Antibody Fv variants against a stress-response A/B barrel protein

The target is a stress-response A/B barrel domain-containing protein from leotiomyceta.

Target sequence: MGGKILRVTMFKIPGKENQLKLAENYKKLSTEALKDGKPYILSLQAGPTIEDSRSNGFTFVAKTEFASLEDMKYYDDEDQVHLSLKKTALQMNIQEIVILYAEPLVTL

Starting Fv, numbered sequentially along each chain: VH: EVTLKESGPALVKPTQTLTLTCTFSGFSLSTIDVGVGWIRQPPGKALEWLANILWSDSLGYNPSLKNRLTISKDTSKNQVVLTMTNMDPVDTATYYCARRKLLGYDVWGQGTMVTVSS VL: DIQMTQSPSSLSASVGDRVTITCLASEDVYFTVAWYQQKPGKAPKLLIYAVDLLQSGVPSRFSGSGSGTDYTLTISSLQPEDFATYYCQQSYNKTGTFGGGTKVEIK

All structures and effects described here are computer predictions, and none has been measured in a laboratory.

1. What happens with heavy-chain L54Y + light-chain D52Q? In the starting design, heavy-chain Leu54 rests against target Asp77, and light-chain Asp52 forms a salt bridge with target Lys87. The pair is predicted to be strongly deleterious, so the start remains the working design. The mutant has no reliable placement on the target. Losing the charge pair or crowding the site with tyrosine could be responsible, but the two effects cannot be separated.

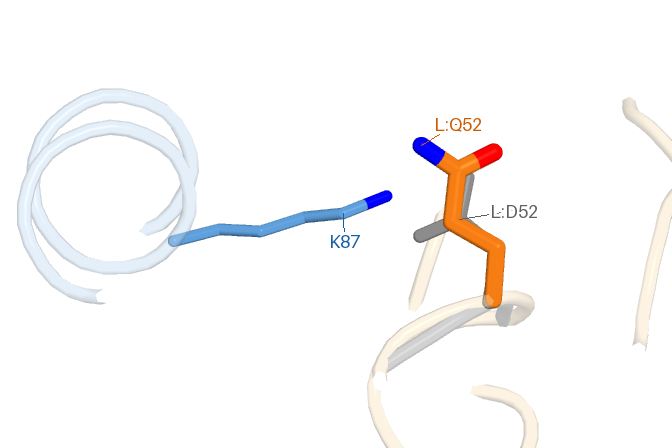
Light-chain D52Q near target Lys87, laid onto the earlier design's pose, with the old side chain gray, the new one orange and the target's residues blue. Only one of the repeated predictions is pictured each time, with dashes for its possible hydrogen bonds; some don't hold up in repeat predictions, and the text doesn't count them.

2. How does heavy-chain W55S + light-chain L53S fare? Heavy-chain Trp55 lies against target Asp76 and hydrogen-bonds to Asp77, while light-chain Leu53 touches target Lys87, Leu90 and Gln91. This design comes out far behind in the prediction and is dropped. Its binding geometry is uncertain, but two small serines probably cannot cover the surface that the larger side chains bury.

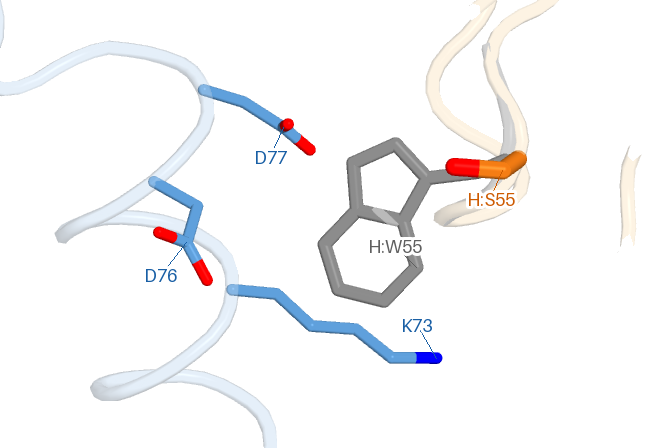
Heavy-chain W55S, laid onto the earlier design's pose, with target Lys73, Asp76 and Asp77.

3. What does heavy-chain D33Q do on its own? Heavy-chain Asp33 forms a salt bridge with target Lys86, while sitting near the like charges of target Asp76 and Asp77. The mutation is predicted to be highly deleterious and is not kept. No dependable complex emerges. Glutamine is polar but uncharged, which suggests that the salt bridge is worth more than any relief from repulsion.

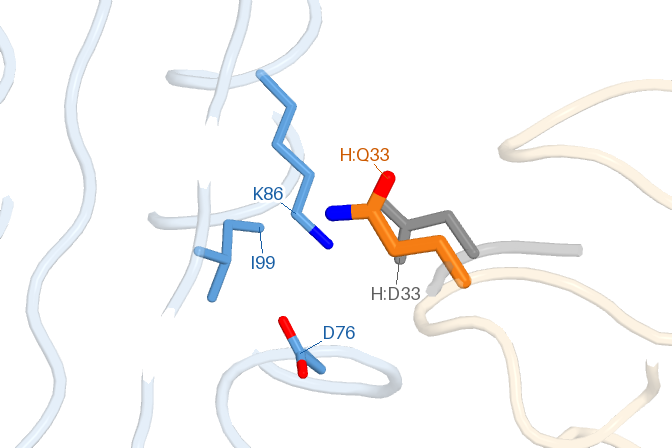
Heavy-chain D33Q with target Asp76, Lys86 and Ile99.

4. What follows from heavy-chain L102E + light-chain F31N? Heavy-chain Leu102 contacts target Lys86 and Leu90, and light-chain Phe31 covers target Gln80, Leu83 and Ser84. In the prediction the pair comes out far behind, leaving the working design unchanged. Its contacts cannot be read with confidence. Both mutations put polar groups against a helical surface bearing exposed leucines, and either may spoil the hydrophobic packing there.

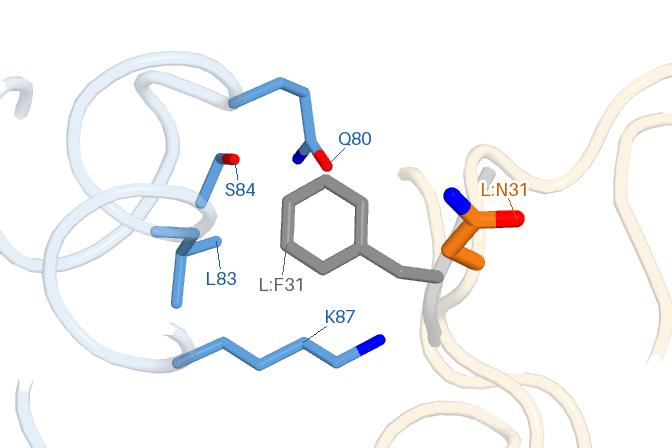
Light-chain F31N, laid onto the earlier design's pose, with target Gln80, Leu83, Ser84 and Lys87.

5. How does the interface respond to light-chain L53W? The leucine being replaced sits against target Lys87, Leu90 and Gln91. Tryptophan is predicted to be strongly deleterious, so leucine stays. The Fv finds no convincing position on the target, perhaps because the rigid indole ring is too large for the space that leucine occupies.

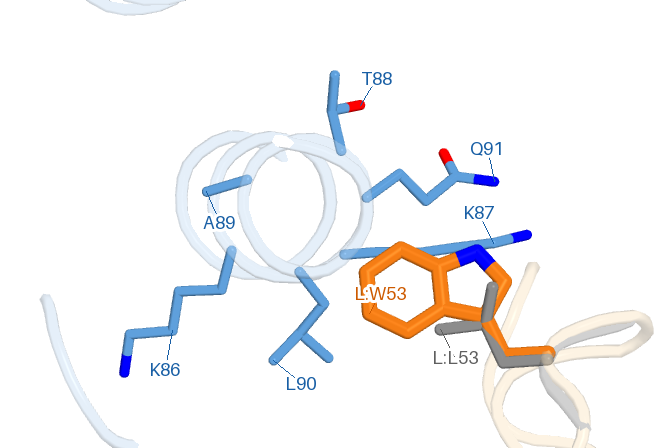
Light-chain L53W, laid onto the earlier design's pose, with target residues Lys86 through Gln91.

6. What is the effect of heavy-chain K101F? Lys101, in the binder's CDR-H3 loop, has no lasting contact with the target. The mutant comes out far ahead in the prediction and becomes the working design. The phenylalanine makes no lasting contact either. Elsewhere, heavy-chain Ile32 reaches target Tyr101, heavy-chain Trp55 meets target Lys73, and heavy-chain Asp33 is no longer close to target Asp77, though light-chain Lys94 loses its salt bridge to target Glu78. Direct contacts do not explain the gain, which may come from a better-seated loop.

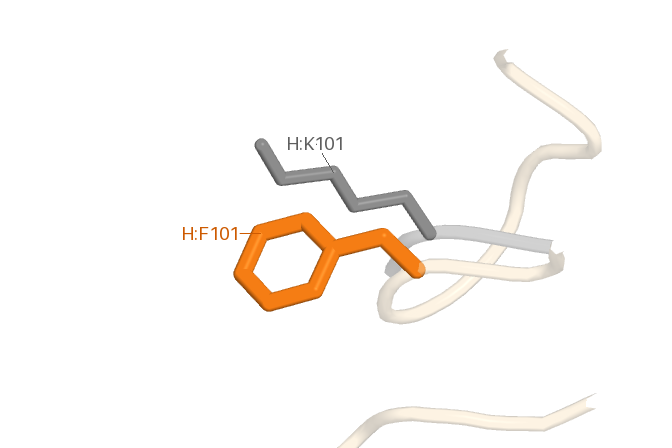
Heavy-chain K101F, with no target residue close enough to be drawn.

7. Where does heavy-chain D33L + light-chain Y92R lead? Heavy-chain Asp33 lies against target Lys86 and pairs with its charge, while light-chain Tyr92 only grazes target Gln80. The combination is predicted to be severely deleterious and is set aside. No trustworthy arrangement of the complex results. Loss of the salt bridge is a likely cause, as with D33Q, although the arginine may contribute.

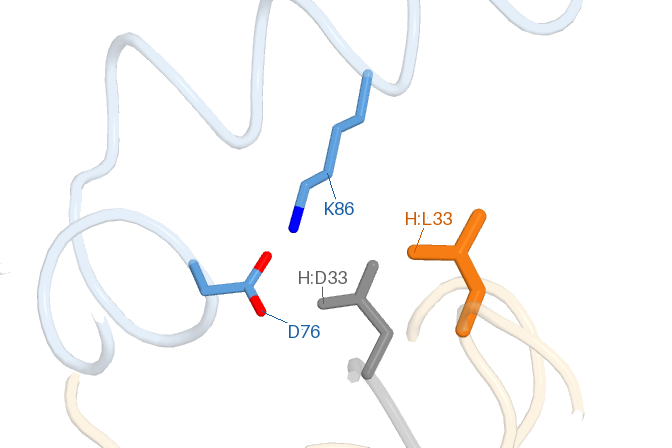
Heavy-chain D33L with target Asp76 and Lys86.

8. What comes of heavy-chain L102F + light-chain F31I? In the working design, heavy-chain Leu102 just brushes target Lys86 and Leu90, and light-chain Phe31 rests on target Leu83 and Ser84. The pair is predicted to be beneficial, and both mutations are carried forward. Heavy-chain Phe102 now fits against target Leu83, Lys86, Lys87 and Leu90, while light-chain Ile31 meets target Leu83 and Lys87. Heavy-chain Phe101 also reaches target Leu90 and light-chain Tyr30 reaches target Gln80, though heavy-chain Ile32 loses some packing. The new ring plausibly fills a patch made of leucines and the hydrocarbon stems of lysines, but neither mutation can be credited alone.

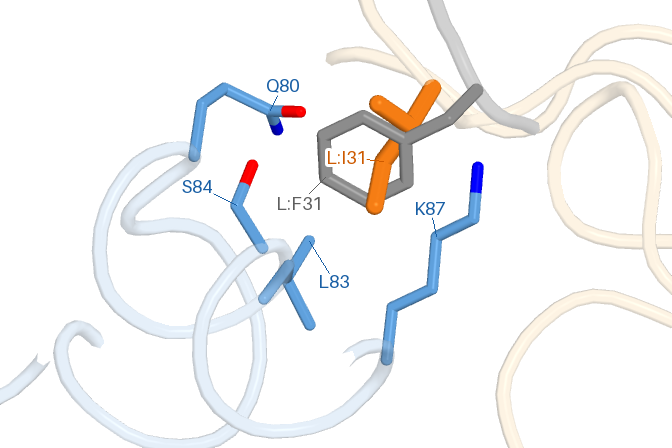
Light-chain F31I with target Gln80, Leu83, Ser84 and Lys87.

9. How does light-chain I31Q + K94H compare? Light-chain Ile31 touches target Leu83 and Lys87, and light-chain Lys94 lies against target Glu78. This design comes out behind in the prediction and is not adopted. The histidine keeps the contact with target Glu78 and adds a hydrogen bond, but the glutamine leaves target Leu83 and hardly reaches Lys87. Heavy-chain Phe101 also slips off target Leu90. The lost nonpolar packing seems to outweigh the new bond.

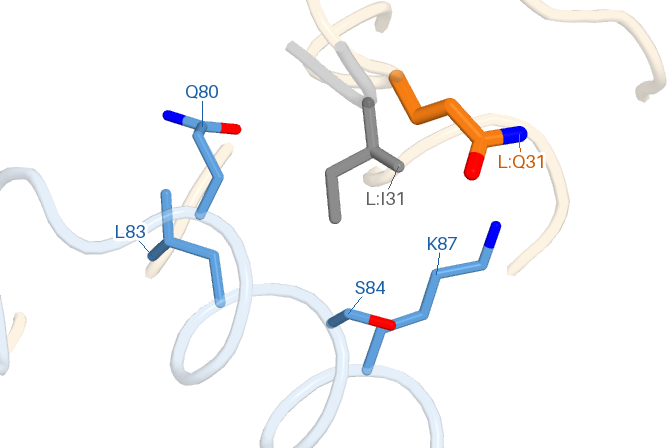
Light-chain I31Q with target Gln80, Leu83, Ser84 and Lys87.

10. What about light-chain I31L + Y92M? Here the isoleucine on target Leu83 and Lys87 is exchanged along with the tyrosine that now rests on target Gln80. The change is predicted to be neutral, and the working design stands. The leucine keeps the isoleucine's partners and adds target Ser84, and the methionine still meets target Gln80. Elsewhere, a hydrogen bond to target Lys73 and packing against Gln91 are lost. Both positions appear to tolerate another side chain that packs in a similar way.

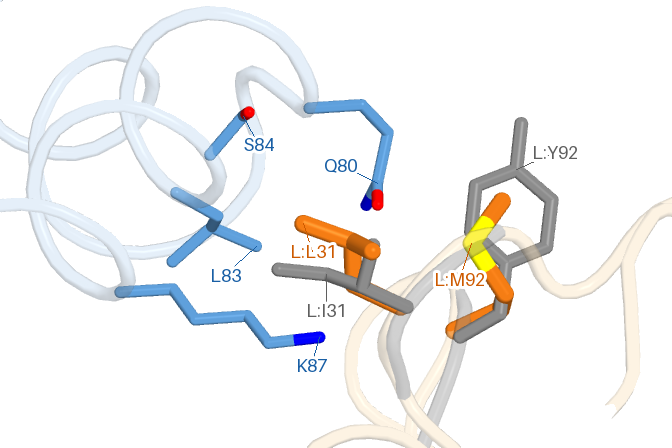
Light-chain I31L + Y92M with target Gln80, Leu83, Ser84 and Lys87.

11. What results from heavy-chain D33V + L54R? Heavy-chain Asp33 holds the salt bridge to target Lys86, and heavy-chain Leu54 contacts target Asp77. Together the mutations are predicted to be deleterious, so neither is kept. The valine scarcely reaches target Lys86. The arginine lies against target Asp77, hydrogen-bonds to its backbone and forms a salt bridge with target Glu78. That new charge pair may make up for only part of the one removed.

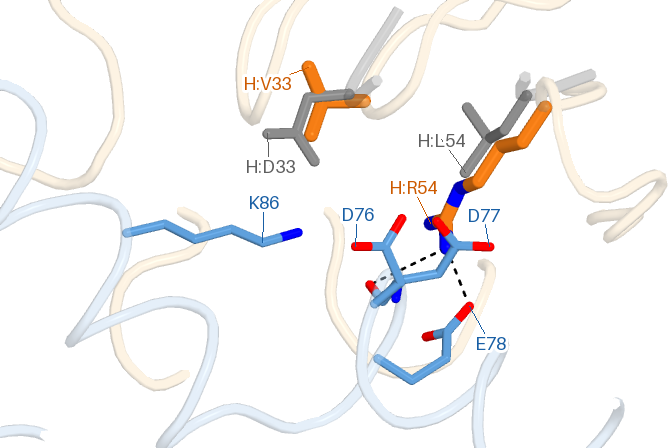
Heavy-chain D33V + L54R with target Asp76, Asp77, Glu78 and Lys86.

12. How does heavy-chain F102D + light-chain N93A turn out? Heavy-chain Phe102 sits among target Leu83, Lys86, Lys87 and Leu90, whereas light-chain Asn93 only skims target Glu78. The design comes out far behind in the prediction and is discarded. The aspartate retains only faint contact with target Lys86 and Leu90, and the alanine has no steady partner. Heavy-chain Asp33 also ends up near target Asp76 and Asp77 again. Losing the ring is the likelier cause, since this patch seems to favor nonpolar bulk despite its lysines, but that mutation is not tested alone.

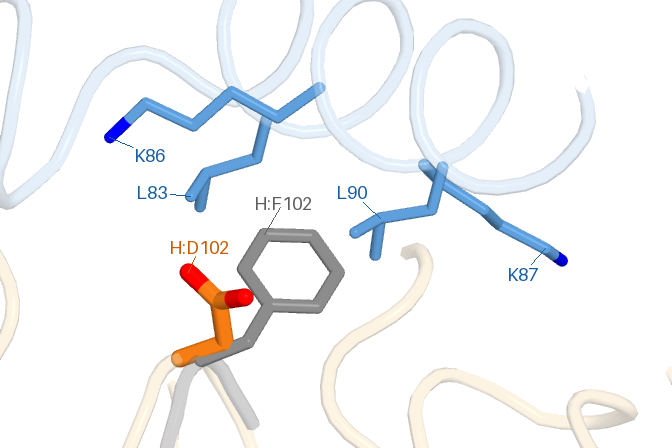
Heavy-chain F102D with target Leu83, Lys86, Lys87 and Leu90.

13. What does light-chain Y30G do? The tyrosine leans against target Gln80. Its replacement comes out about level in the prediction, and the working design keeps Tyr30. Glycine makes only marginal contact, but neighboring light-chain Ile31 gains a backbone hydrogen bond with target Gln80. Either the ring contributes little or the new bond offsets its loss.

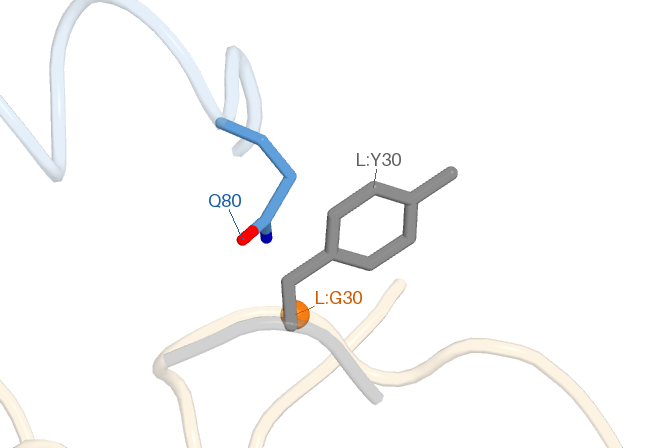
Light-chain Y30G with target Gln80.

14. How does heavy-chain I32T affect the design? The isoleucine contacts Ile99, on a strand of the target. Threonine is predicted to be neutral and is not taken up. It lightly touches target Asp76 and Ile99. Heavy-chain Trp55 gains a hydrogen bond to target Asp77, while heavy-chain Asp33 nears target Asp76 and heavy-chain Phe101 leaves target Leu90. Close packing against the strand thus appears to matter little.

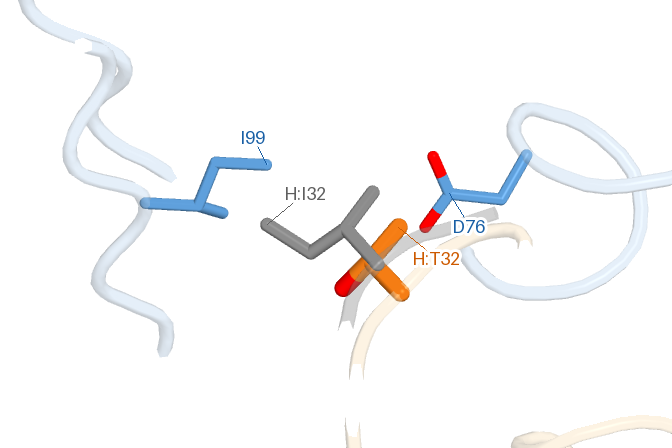
Heavy-chain I32T with target Asp76 and Ile99.

15. What happens with light-chain V51D + L53E? Light-chain Val51 grazes target Lys87, and light-chain Leu53 lies against target Lys87 and Gln91. In the prediction this pair comes out behind, so the working design is retained. The aspartate finds no stable partner. The glutamate stays against target Lys87 and hydrogen-bonds to Gln91, but neither new acid forms a salt bridge. With light-chain Asp52 already paired to that lysine, extra charges may pay the cost of shedding water for little return.

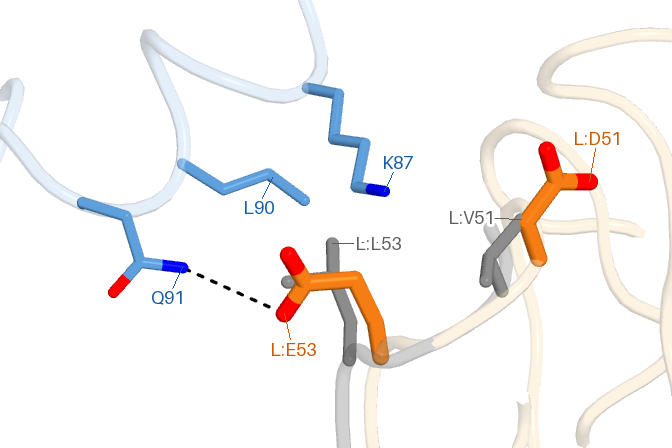
Light-chain V51D + L53E with target Lys87, Leu90 and Gln91.

16. How does heavy-chain S56T + S58R fare? Heavy-chain Ser56 touches target Lys73, shares a backbone hydrogen bond with it and also hydrogen-bonds to target Asp77. Heavy-chain Ser58 only just reaches target Asp77 and Glu78. The pair comes out ahead in the prediction and joins the working design. The threonine preserves the serine's bonds and adds packing against target Asp76 and Asp77. The arginine extends along target Lys73, Tyr74 and Asp77, hydrogen-bonds to the backbone of Lys73 and forms salt bridges with Asp77 and Glu78. A long, positive side chain probably suits this acidic patch, though the gain belongs to the two mutations together.

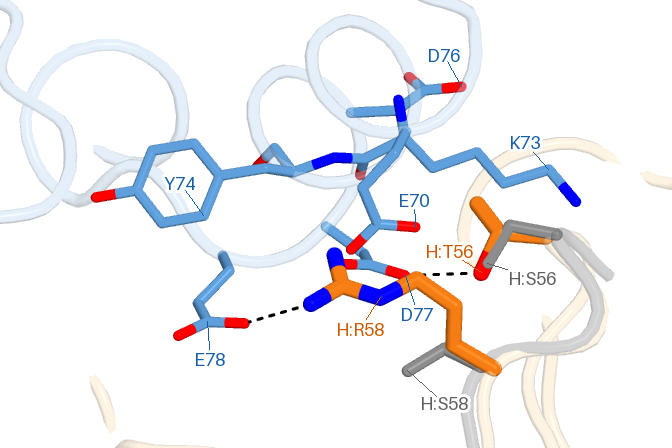
Heavy-chain S56T + S58R with target Glu70, Lys73, Tyr74, Asp76, Asp77 and Glu78.

17. What does heavy-chain D33V do by itself? The aspartate still forms its salt bridge with target Lys86. Valine is predicted to be strongly deleterious, and the aspartate stays. The new side chain makes only glancing contact with that lysine. Heavy-chain Trp55 and Thr56 lose packing against target Asp77 and Lys73 respectively, although heavy-chain Ile32 picks up target Ile97. As with glutamine and leucine here, the missing negative charge is the simplest explanation.

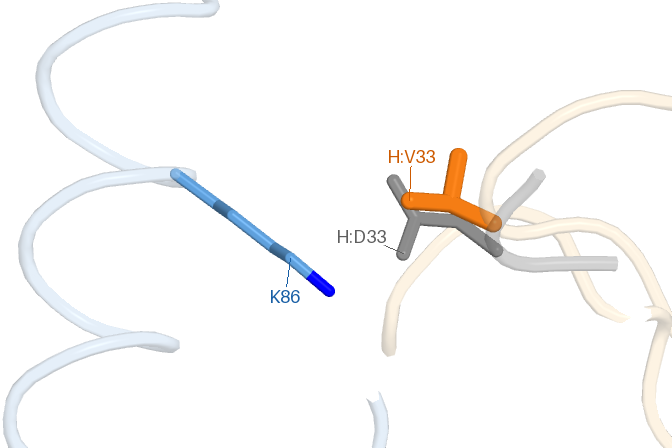
Heavy-chain D33V with target Lys86.

The best design overall is design 16, which comes out far ahead of the start in the prediction and has a confidently modelled interface. It carries heavy-chain S56T + S58R + K101F + L102F and light-chain F31I.

Its sequence: VH: EVTLKESGPALVKPTQTLTLTCTFSGFSLSTIDVGVGWIRQPPGKALEWLANILWTDRLGYNPSLKNRLTISKDTSKNQVVLTMTNMDPVDTATYYCARRFFLGYDVWGQGTMVTVSS VL: DIQMTQSPSSLSASVGDRVTITCLASEDVYITVAWYQQKPGKAPKLLIYAVDLLQSGVPSRFSGSGSGTDYTLTISSLQPEDFATYYCQQSYNKTGTFGGGTKVEIK

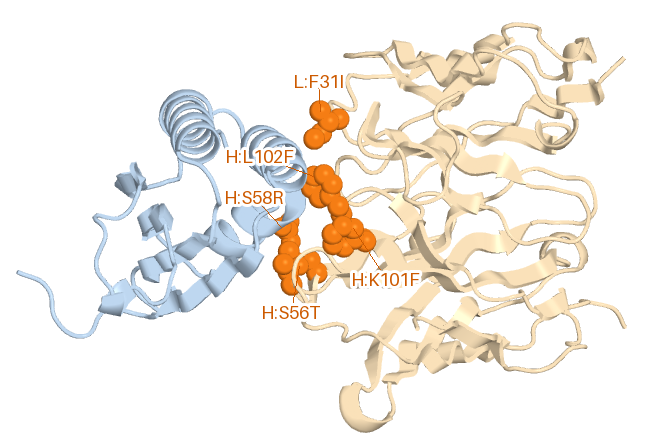
The whole final complex, with the target pale blue, the binder pale orange and the side chains that differ from the start as orange spheres.

What does this target want from a binder? The predictions favor nonpolar packing on the helical surface formed by target Leu83, Lys86, Lys87 and Leu90. That means phenylalanine at heavy-chain 102, together with isoleucine or leucine at light-chain 31 and leucine at light-chain 53. They also strongly favor phenylalanine over lysine at heavy-chain 101, possibly through an effect on the loop.

Around this patch, they favor well-placed charges. Heavy-chain Asp33 opposite target Lys86 has the clearest support. Light-chain Asp52 opposite target Lys87, and heavy-chain Trp55, Thr56 and Arg58 against the target's acidic stretch from Asp76 to Glu78, are supported only by paired mutations. Heavy-chain 32 and light-chain 30 and 92 appear more tolerant.

The designs predicted to bind less well are those that remove the charge at heavy-chain 33, put polar residues at heavy-chain 102 or light-chain 31, or make light-chain 53 much larger, much smaller or acidic. A nearby target lysine is not reason enough to add an acid where a hydrophobic side chain already fits.